Shaping an antibody Fv against a halobacterial Fido domain

How does an antibody grip a surface that mixes acidic side chains with aromatic rings? Carboxylates are costly to bury without polar partners, whereas rings favor shelter from water. This site on a Fido domain-containing protein from Halobacteria presents both, with a glycine- and phenylalanine-rich loop beside glutamate-bearing helices. Every structure here, and every gain, loss or neutral result, is computed rather than measured.

Target sequence: MSGDIVYPSVGLVIDLHEQVVAEGDVTEPGVRSKNAVESALQYISEGFFGEVPETIHEKAVHLMRLLVAEHPFVDGNKRTALRTVVVFYMLNDYTFEYGDEVRALLHRFATTQADIDIETAVIYFRACTRRNR

Starting design: VH: QVQLVQSGAEVKKPGSSVKVSCKASGGSFSNHQISWVRQAPGQGLEYLGEVNPKRGFANYNKKFKGRVTITADKSTSTAYMELSSLRSEDTAVYYCARWGRKTKPGGGAFDYWGQGTMVTVSS VL: DVVMTQSPLSLPVTLGQPASISCRSSQSLRLSSSGTSLNWFQQRPGQSPRRLIYKVSNLDSGVPDRFSGSGSGTDFTLKISRVEAEDVGVYYCMQTSPGTATFGQGTKLEIK

Backbone model:
């Protein structure tokens, strides 16, 4: 297996948001900050000031966190973040089989008062994934 | 060892633009972000932004919205910072910096800085 | 935006004595969960800056162990256990979050 991780493009994330909007009856469309999407992808791939998430699970947790917390879209940020992480794992030959805990985690990422244990979230993501080959 | 060598000092008129180069040698250019930081005379440090040479993605301090462009040329291992619509308050020493990436917890981190480029904006 | 405020701005210290520099952020830094980091830099007279400490308390490579960092929330501290002549310069704290970085205004350390 190659060690190179495949990352979603900014365009792919925006396309996933459009799908979320199309599936929702009252979800308002719109990109609030394309730069927030670009920054999230840059952080998980290359890091910032010499610090980068190392494992695919760490990258996935931070991708979800940043796409929720930074509100890159007018609406549908949680659903877009979840779908983006599912696609991120799929691009890397993993299947992400999340349970109900993921919804609580999305909610915690959405609130500024949440005390988020990234390491526990990483353990959860790892437990919810299996390599397809 | 990594070395960052910047272009020479510039004197500019208000309203013009300046483009400062930062040539990297030693080590891999495309795998590390190049950041830009400035320091007005007698003042502190101010972050301008950074570029990822591998992706070409640049990140900017919102204070400079629309005036700063940061790029990288992988073929020459050179990063550039261009500041437009210059004002007297843009007079500063401009530094490029490159950050080492830790590969494991508890490992050392490192930074490399260019020598600085003095940009003077005078009427 | 996050504002980083240092105190004191000028710090005269007797050689061999301890020094302490405070850095306060305008917002609580959620270092464990957000990818946010708090760093300390040294700039000796006439030189480019140099990082001393990353992630609040970790010494950068080659930095003497008389330097230490601590803090959480909004309050962070850089300490020098015994000031040496080579420690003269300006010290900056800097917070980073994905996509942004902000320096404090600096603390000038001098030997009195």
């Amino acid at each position: 297996m190659s060690g190179d991780i495949v990352y979603p493009s900014v365009g792919l994330v925006i396309d996933l948001h459009e799908q979320v909007v199309a599936e929702g009856d009252v979800t308002e469309p719109g990109v609030r900050s394309k730069n927030a999407v670009e920054s999230a992808l840059q952080y998980i791939s290359e890091g910032f000031f010499g610090e980068v998430p190392e494992t695919i699970h760490e990258k996935a947790v931070h991708l979800m966190r940043l796409l929720v917390a930074e509100h890159p879209f007018v609406d549908g940020n949680k659903r877009t973040a979840l779908r983006t992480v599912v696609v991120f794992y799929m691009l890397n030959d993993y299947t992400f089989e999340y349970g109900d805990e993921v919804r609580a985690l999305l909610h915690r990422f959405a609130t500024t008062q949440a005390d988020i244990d990234i390491e526990t979230a990483v353990i959860y993501f790892r437990a919810c994934t299996r390599r397809n080959r | 060892q990594v070395q960052l060598v910047q272009s020479g000092a510039e004197v500019k008129k208000p309203g013009s633009s300046v483009k400062v180069s930062c040539k990297a040698s030693g080590g891999s250019f495309s795998n590390h972000q190049i950041s830009w930081v400035r320091q007005a005379p007698g003042q502190g440090l101010e972050y301008l932004g950074e570029v990822n040479p591998k992706r070409g993605f640049a990140n900017y301090n919102k204070k400079f919205k629309g005036r700063v462009t940061i790029t990288a040329d992988k073929s020459t291992s050179t990063a550039y910072m261009e500041l437009s619509s210059l004002r007297s308050e843009d007079t500063a020493v401009y530094y490029c910096a490159r950050w080492g990436r830790k590969t494991k917890p508890g490992g050392g981190a490192f930074d490399y800085w260019g020598q600085g480029t003095m940009v003077t904006v005078s009427s | 935006d996050v504002v980083m405020t240092q105190s004191p701005l000028s710090l005269p210290v007797t050689l061999g004595q301890p020094a302490s520099i405070s850095c306060r952020s305008s917002q609580s830094l959620r270092l464990s969960s957000s990818g946010t980091s708090l760093n300390w830099f040294q700039q000796r007279p006439g030189q480019s800056p140099r990082r001393l400490i990353y992630k609040v308390s970790n010494l950068d490579s080659g930095v003497p162990d008389r330097f230490s960092g601590s803090g959480s929330g909004t309050d962070f501290t850089l300490k020098i256990s015994r000031v040496e002549a080579e420690d003269v310069g300006v010290y900056y704290c800097m917070q980073t979050s994905p996509g942004t970085a902000t320096f404090g205004q600096g603390t000038k350390l001098e030997i009195k």

Numbering is sequential along each chain. Binder residues are marked VH or VL, and unmarked residues belong to the target. Each step is compared with the reference, the best design so far.

1. Problem: What follows from VH Arg55→Asn in CDR-H2 together with VL Gly99→Tyr in CDR-L3? Solution: Predicted binding is improved, and both substitutions are kept. Where glycine only grazed Ser39 and Phe48, tyrosine lies against Ser39, Leu66 and Glu70 and hydrogen-bonds to the Ala40 backbone. VH residue 55 switches its hydrogen bond from Ser45 to Gln42. The ring plausibly fills unused space, though either substitution could supply the gain.

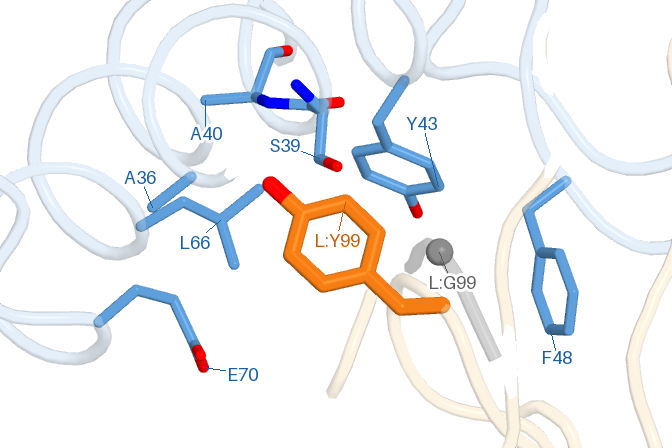
VL Gly99→Tyr near Ser39, Ala40, Leu66 and Glu70, with the old side chain gray, the new one orange and target residues blue. Dashes in these pictures mark polar contacts in a single prediction; some don't hold up in repeat predictions, and the text doesn't count them.

2. Problem: How does VH Ser35→Asp in CDR-H1 fare alongside VL Ser34→Tyr in CDR-L1? Solution: The pair is predicted to bind far worse and is dropped. VH Ser35 lay at the edge of Phe49, and VL Ser34 had no lasting partner. The variant cannot be placed reliably, so a charge near Phe49 or crowding by tyrosine are only possible causes.

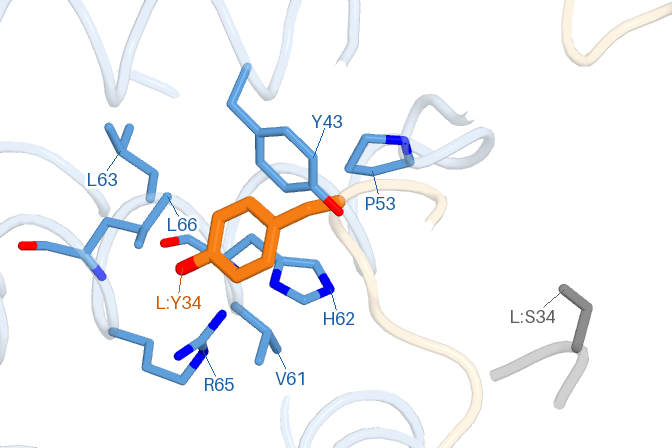
VL Ser34→Tyr, laid onto the reference pose, near Tyr43, His62, Arg65 and Leu66.

3. Problem: What does VH Asn52→Leu in CDR-H2 do alone? Solution: It brings a predicted gain and enters the reference. Asparagine made only glancing contact with Gln42 and Glu46, while leucine rests against Glu46. Glutamate has a hydrocarbon stem beneath its charge, which may explain why a nonpolar neighbor suits it.

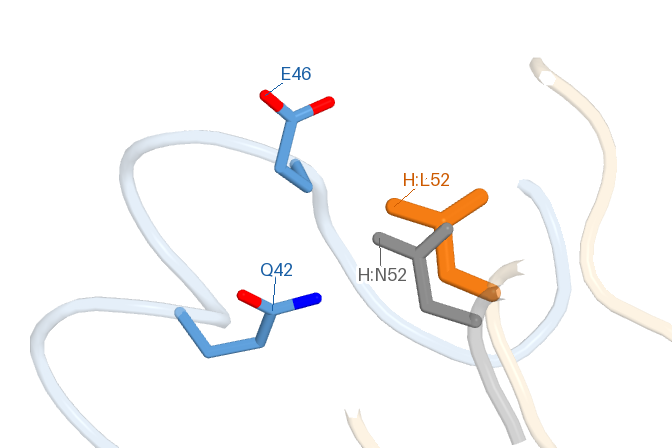
VH Asn52→Leu beside Gln42 and Glu46.

4. Problem: What happens with VH Lys54→Leu in CDR-H2 and VL Thr100→Ser in CDR-L3? Solution: Predicted binding is greatly reduced, so the reference stands. Lysine lay along Glu46 and formed a salt bridge with it, whereas leucine hardly reaches it. VH Arg101 picks up a bridge to Glu46 without rescuing the design. VL residue 100 stays marginal near Phe49, making the lysine the likelier cause, though it is not tested alone.

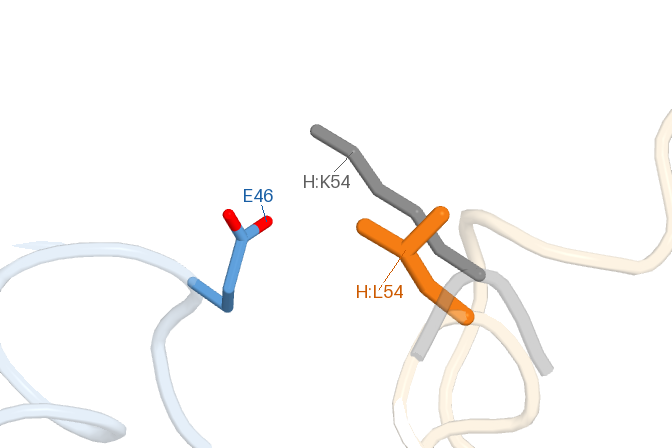
VH Lys54→Leu beside Glu46.

5. Problem: What is the effect of VL Ser33→Asn in CDR-L1 with VL Tyr99→His? Solution: The result is a large predicted loss, and neither is kept. Asparagine gains a hydrogen bond to Glu58, but histidine retains only Glu70 among the tyrosine's partners, giving up Ser39, Phe48, Leu66 and the Ala40 backbone. The shorter ring probably cannot span this patch.

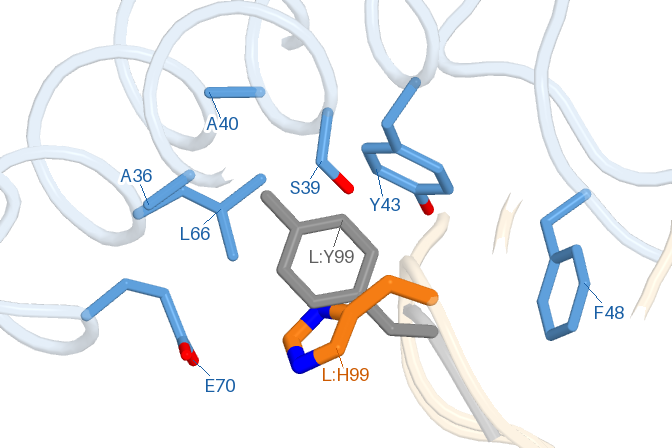
VL Tyr99→His among Ser39, Ala40, Phe48, Leu66 and Glu70.

6. Problem: How does VH Gln33→His in CDR-H1 combine with VH Lys54→Ser? Solution: Predicted binding is essentially unchanged, and the reference stays. Glutamine hydrogen-bonded to the backbone of Glu46, Gly47 and Gly50, while histidine keeps the Gly47 bond and leans on Phe48. Serine loses the Glu46 salt bridge. Either histidine compensates, or that bridge matters less than step 4 suggests.

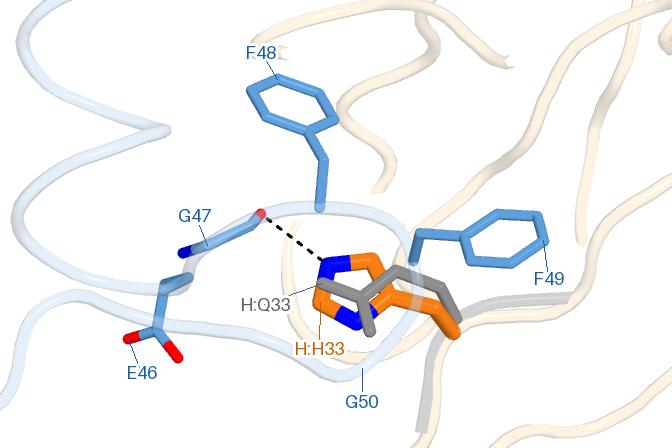
VH Gln33→His beside the target stretch from Glu46 to Gly50.

7. Problem: What comes of VH Phe57→Leu in CDR-H2? Solution: It is predicted to impair binding, so phenylalanine remains. Leucine still meets Glu38, Ser39 and Gln42 but misses Phe48, and backbone hydrogen bonds from VH Gln33 to Glu46 and VH Glu50 to Phe49 disappear. A broad ring seems better able to cover helix and loop together.

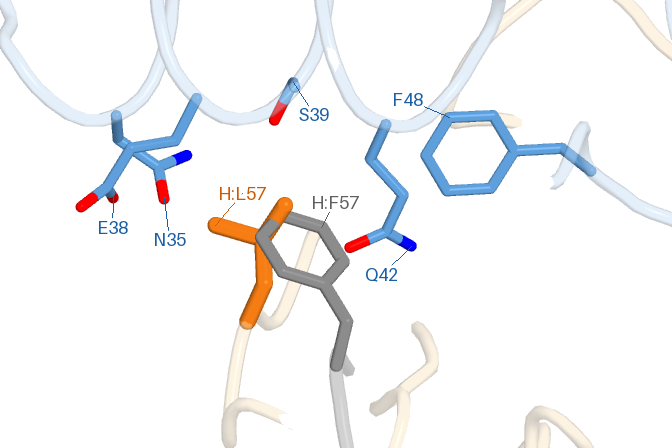
VH Phe57→Leu near Glu38, Ser39, Gln42 and Phe48.

8. Problem: What do VH Ser35→Asn and, in CDR-L1, VL Leu31→Asp do together? Solution: The variant outperforms the reference in silico and replaces it. Aspartate settles against Ile118, which leucine only brushed, while VH Asn35 stays at the fringe of Phe49 as serine did. These small contact changes do not explain the gain well.

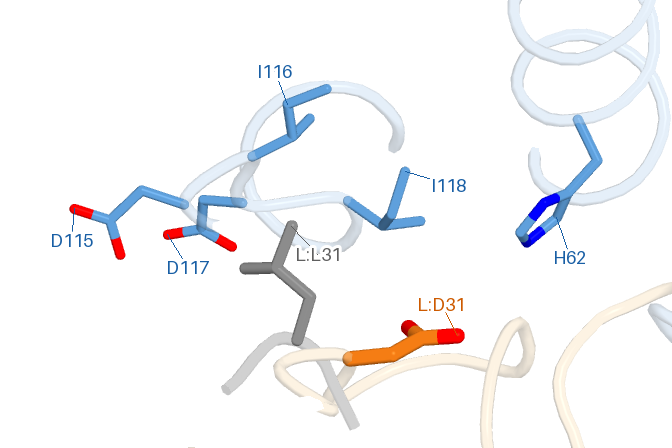
VL Leu31→Asp near His62, Asp115, Asp117 and Ile118.

9. Problem: What if VH Asn35→Ser is made alone, leaving VL Asp31 in place? Solution: Predicted binding is reduced, so asparagine is retained. The faint Phe49 contact fades, and salt bridges from VL Arg30 to Asp115 and VL Lys55 to Glu51 are lost. Asparagine therefore helps in this background, perhaps indirectly by positioning nearby loops.

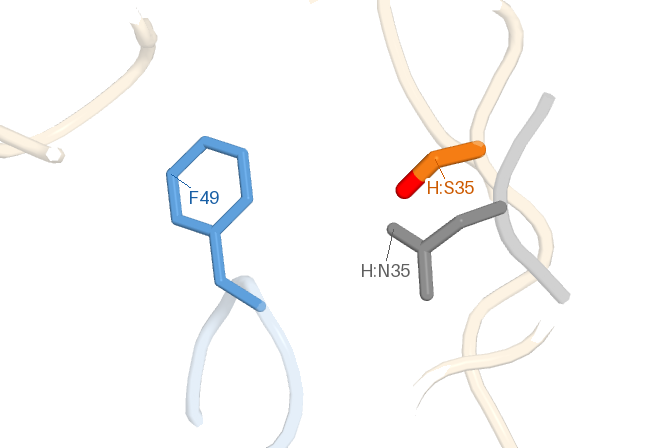
VH Asn35→Ser beside Phe49.

10. Problem: How does the design respond to VH Lys54→Thr with VL Tyr99→Thr? Solution: It is predicted to bind far worse, and both are discarded. The substitutions remove the lysine paired with Glu46 and the ring spanning Ser39, Phe48, Leu66 and Glu70. Threonine is probably too short for either role, but no dependable binding geometry emerges to confirm this.

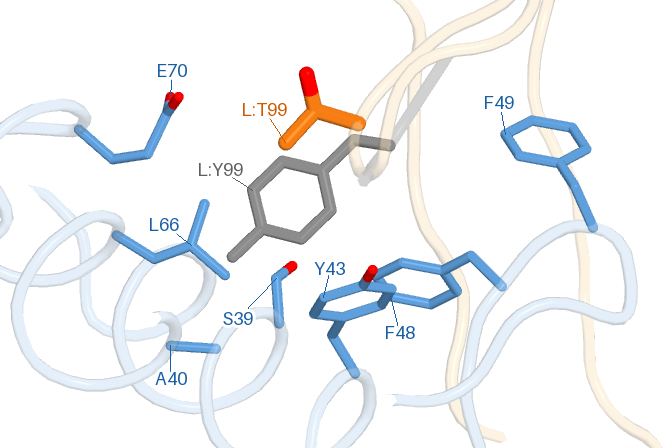
VL Tyr99→Thr with Ser39, Ala40, Phe48, Leu66 and Glu70.

11. Problem: What results from VH Asn59→Phe in CDR-H2 plus VL Tyr99→Asn? Solution: The pair gives a predicted loss and is set aside. Phenylalanine keeps the Phe48 contact and adds Phe49. VL Asn99, however, holds only Phe48, losing the helical contacts and the Ala40 hydrogen bond. A ring added elsewhere apparently does not replace the tyrosine.

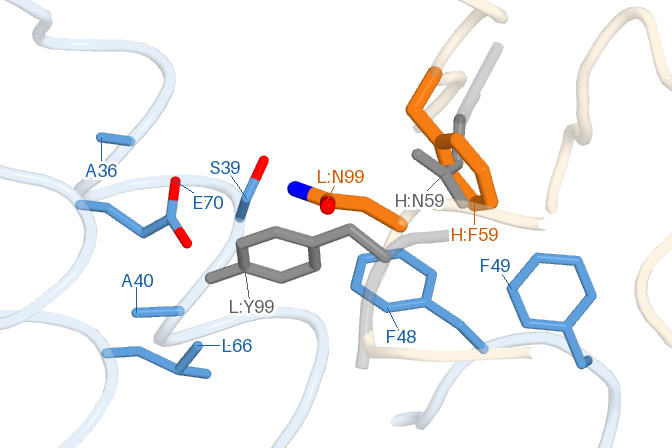
VL Tyr99→Asn and VH Asn59→Phe near Ser39, Phe48, Phe49, Leu66 and Glu70.

12. Problem: What happens when VH Asn35→Ser accompanies VH Trp99→Ser in CDR-H3? Solution: Predicted binding is improved, and both are carried forward. VH Ser35 has no stable partner, but VH Ser99 still touches Phe49, as tryptophan did. VH Gln33 gains Phe48 and trades its Glu46 backbone bond for Gly50, while VH Glu50 closes against Phe49. Since VH Asn35→Ser alone was unfavorable in step 9, the gain points to replacing tryptophan, whose bulk may have kept the target loop from seating.

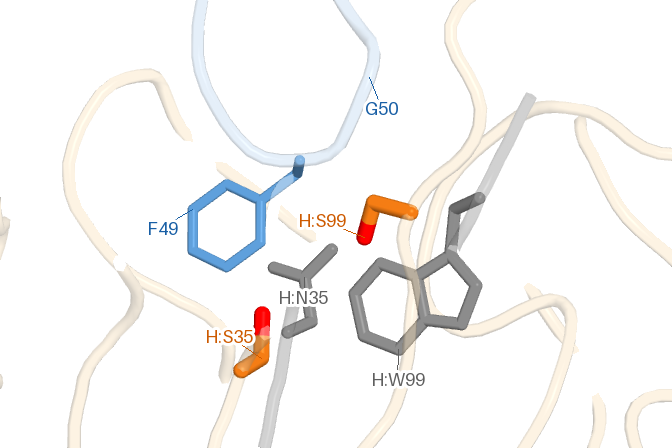
VH Trp99→Ser and VH Asn35→Ser beside Phe49 and Gly50.

13. Problem: What follows from VH Ser99→Leu with VL Ala101→Trp in CDR-L3? Solution: Predicted binding falls sharply, leaving the reference in place. Both small residues touched Phe49, and enlarging them together may leave its ring no room. The variant's placement is too uncertain to show this or to single out either substitution.

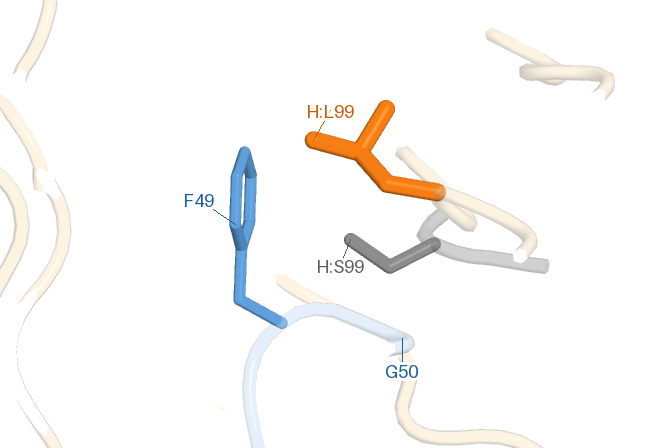
VH Ser99→Leu beside Phe49 and Gly50.

14. Problem: How does VH Ala109→Phe in CDR-H3 fare with VL Ser33→Asn? Solution: The variant underperforms in silico and is not adopted. Alanine shared a main-chain hydrogen bond with Phe49, which phenylalanine replaces with packing. VH Gln33 and VH Glu50 also lose their packing against Phe48 and Phe49, respectively. Crowding is plausible, but VL residue 33 shifts its hydrogen bond from Glu58 to His62 and may contribute.

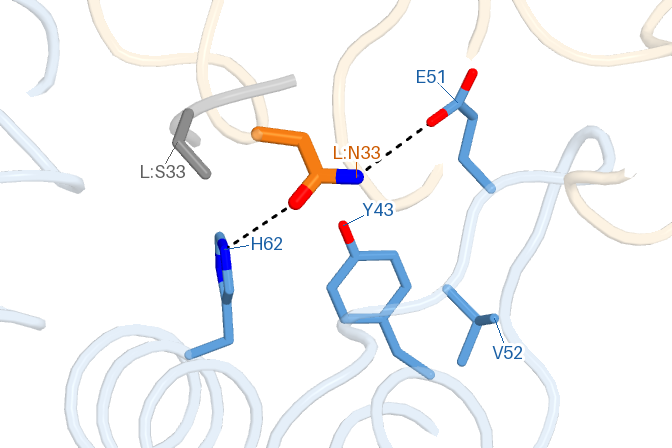
VL Ser33→Asn, with the old binder laid onto the new pose, near Tyr43, Glu51, Val52 and His62.

15. Problem: What does VH Gln33→Tyr do alone? Solution: It is predicted to bind worse, so glutamine stays. Tyrosine preserves the Gly47 bond and Phe48 contact and adds a hydrogen bond to Gln42. It loses the Gly50 backbone bond, however, and VH Glu50 parts from Phe48. A flexible amide may follow this loop better than a rigid phenol.

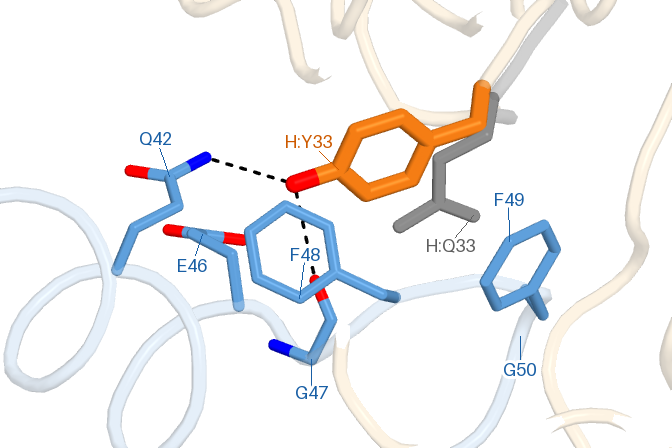
VH Gln33→Tyr near Gln42, Gly47, Phe48 and Gly50.

16. Problem: What is the effect of VH Phe57→Gln with VL Lys55→His in CDR-L2? Solution: Predicted binding is reduced, and neither is kept. Glutamine retains Gln42 but loses Glu38, Ser39 and Phe48. Histidine, usually neutral, touches and hydrogen-bonds to Glu51 in place of lysine's salt bridge. Both may cost something, and the lost ring echoes step 7.

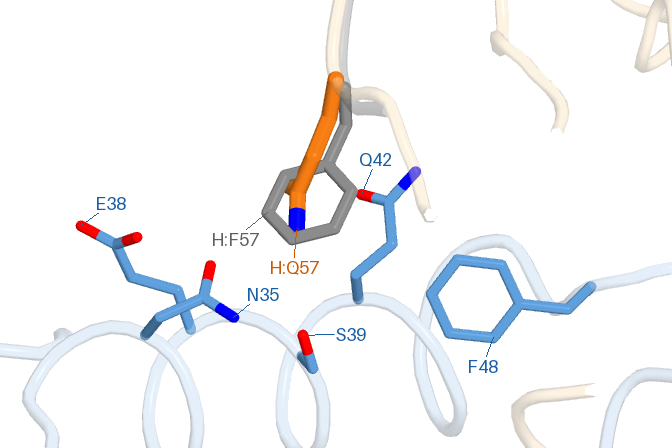
VH Phe57→Gln near Glu38, Ser39, Gln42 and Phe48.

The best design overall is that of step 12, which has a confidently modelled interface and is predicted to bind far better than the start. It carries VH Asn52→Leu, VH Arg55→Asn, VH Trp99→Ser, VL Leu31→Asp and VL Gly99→Tyr, with VH residue 35 back at serine.

Final design: VH: QVQLVQSGAEVKKPGSSVKVSCKASGGSFSNHQISWVRQAPGQGLEYLGEVLPKNGFANYNKKFKGRVTITADKSTSTAYMELSSLRSEDTAVYYCARSGRKTKPGGGAFDYWGQGTMVTVSS VL: DVVMTQSPLSLPVTLGQPASISCRSSQSLRDSSSGTSLNWFQQRPGQSPRRLIYKVSNLDSGVPDRFSGSGSGTDFTLKISRVEAEDVGVYYCMQTSPYTATFGQGTKLEIK

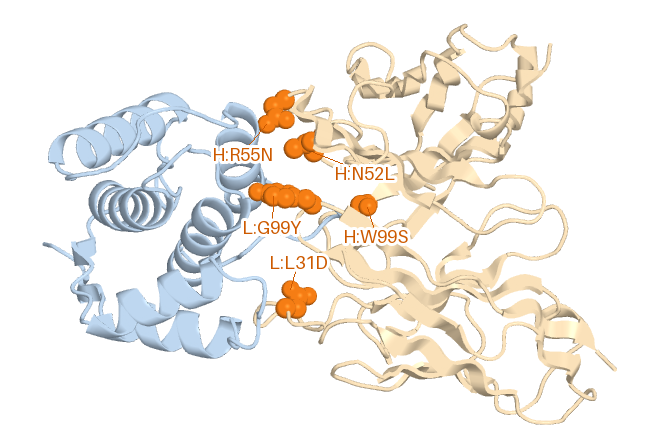
The whole final complex, with the target pale blue, the binder pale orange and side chains that differ from the start as orange spheres.

What does this target want from a binder? The predictions favor room for its Phe48–Phe49 loop, with small side chains at VH 99, VH 109 and VL 101, and VH Gln33 hydrogen-bonding to the loop backbone. Aromatic rings are favored where loop meets helix: VH Phe57 spans Phe48 and Glu38, while VL Tyr99 covers Phe48, Leu66 and Glu70 and bonds to Ala40.

Around the acidic residues, the predictions favor VH Leu52 against Glu46 and, less certainly, lysines at VH 54 and VL 55 to pair with Glu46 and Glu51. They argue against shrinking either aromatic anchor or placing tyrosine at VH 33. They also caution against bulk around Phe49 and, from a single paired substitution, against aspartate at VH 35.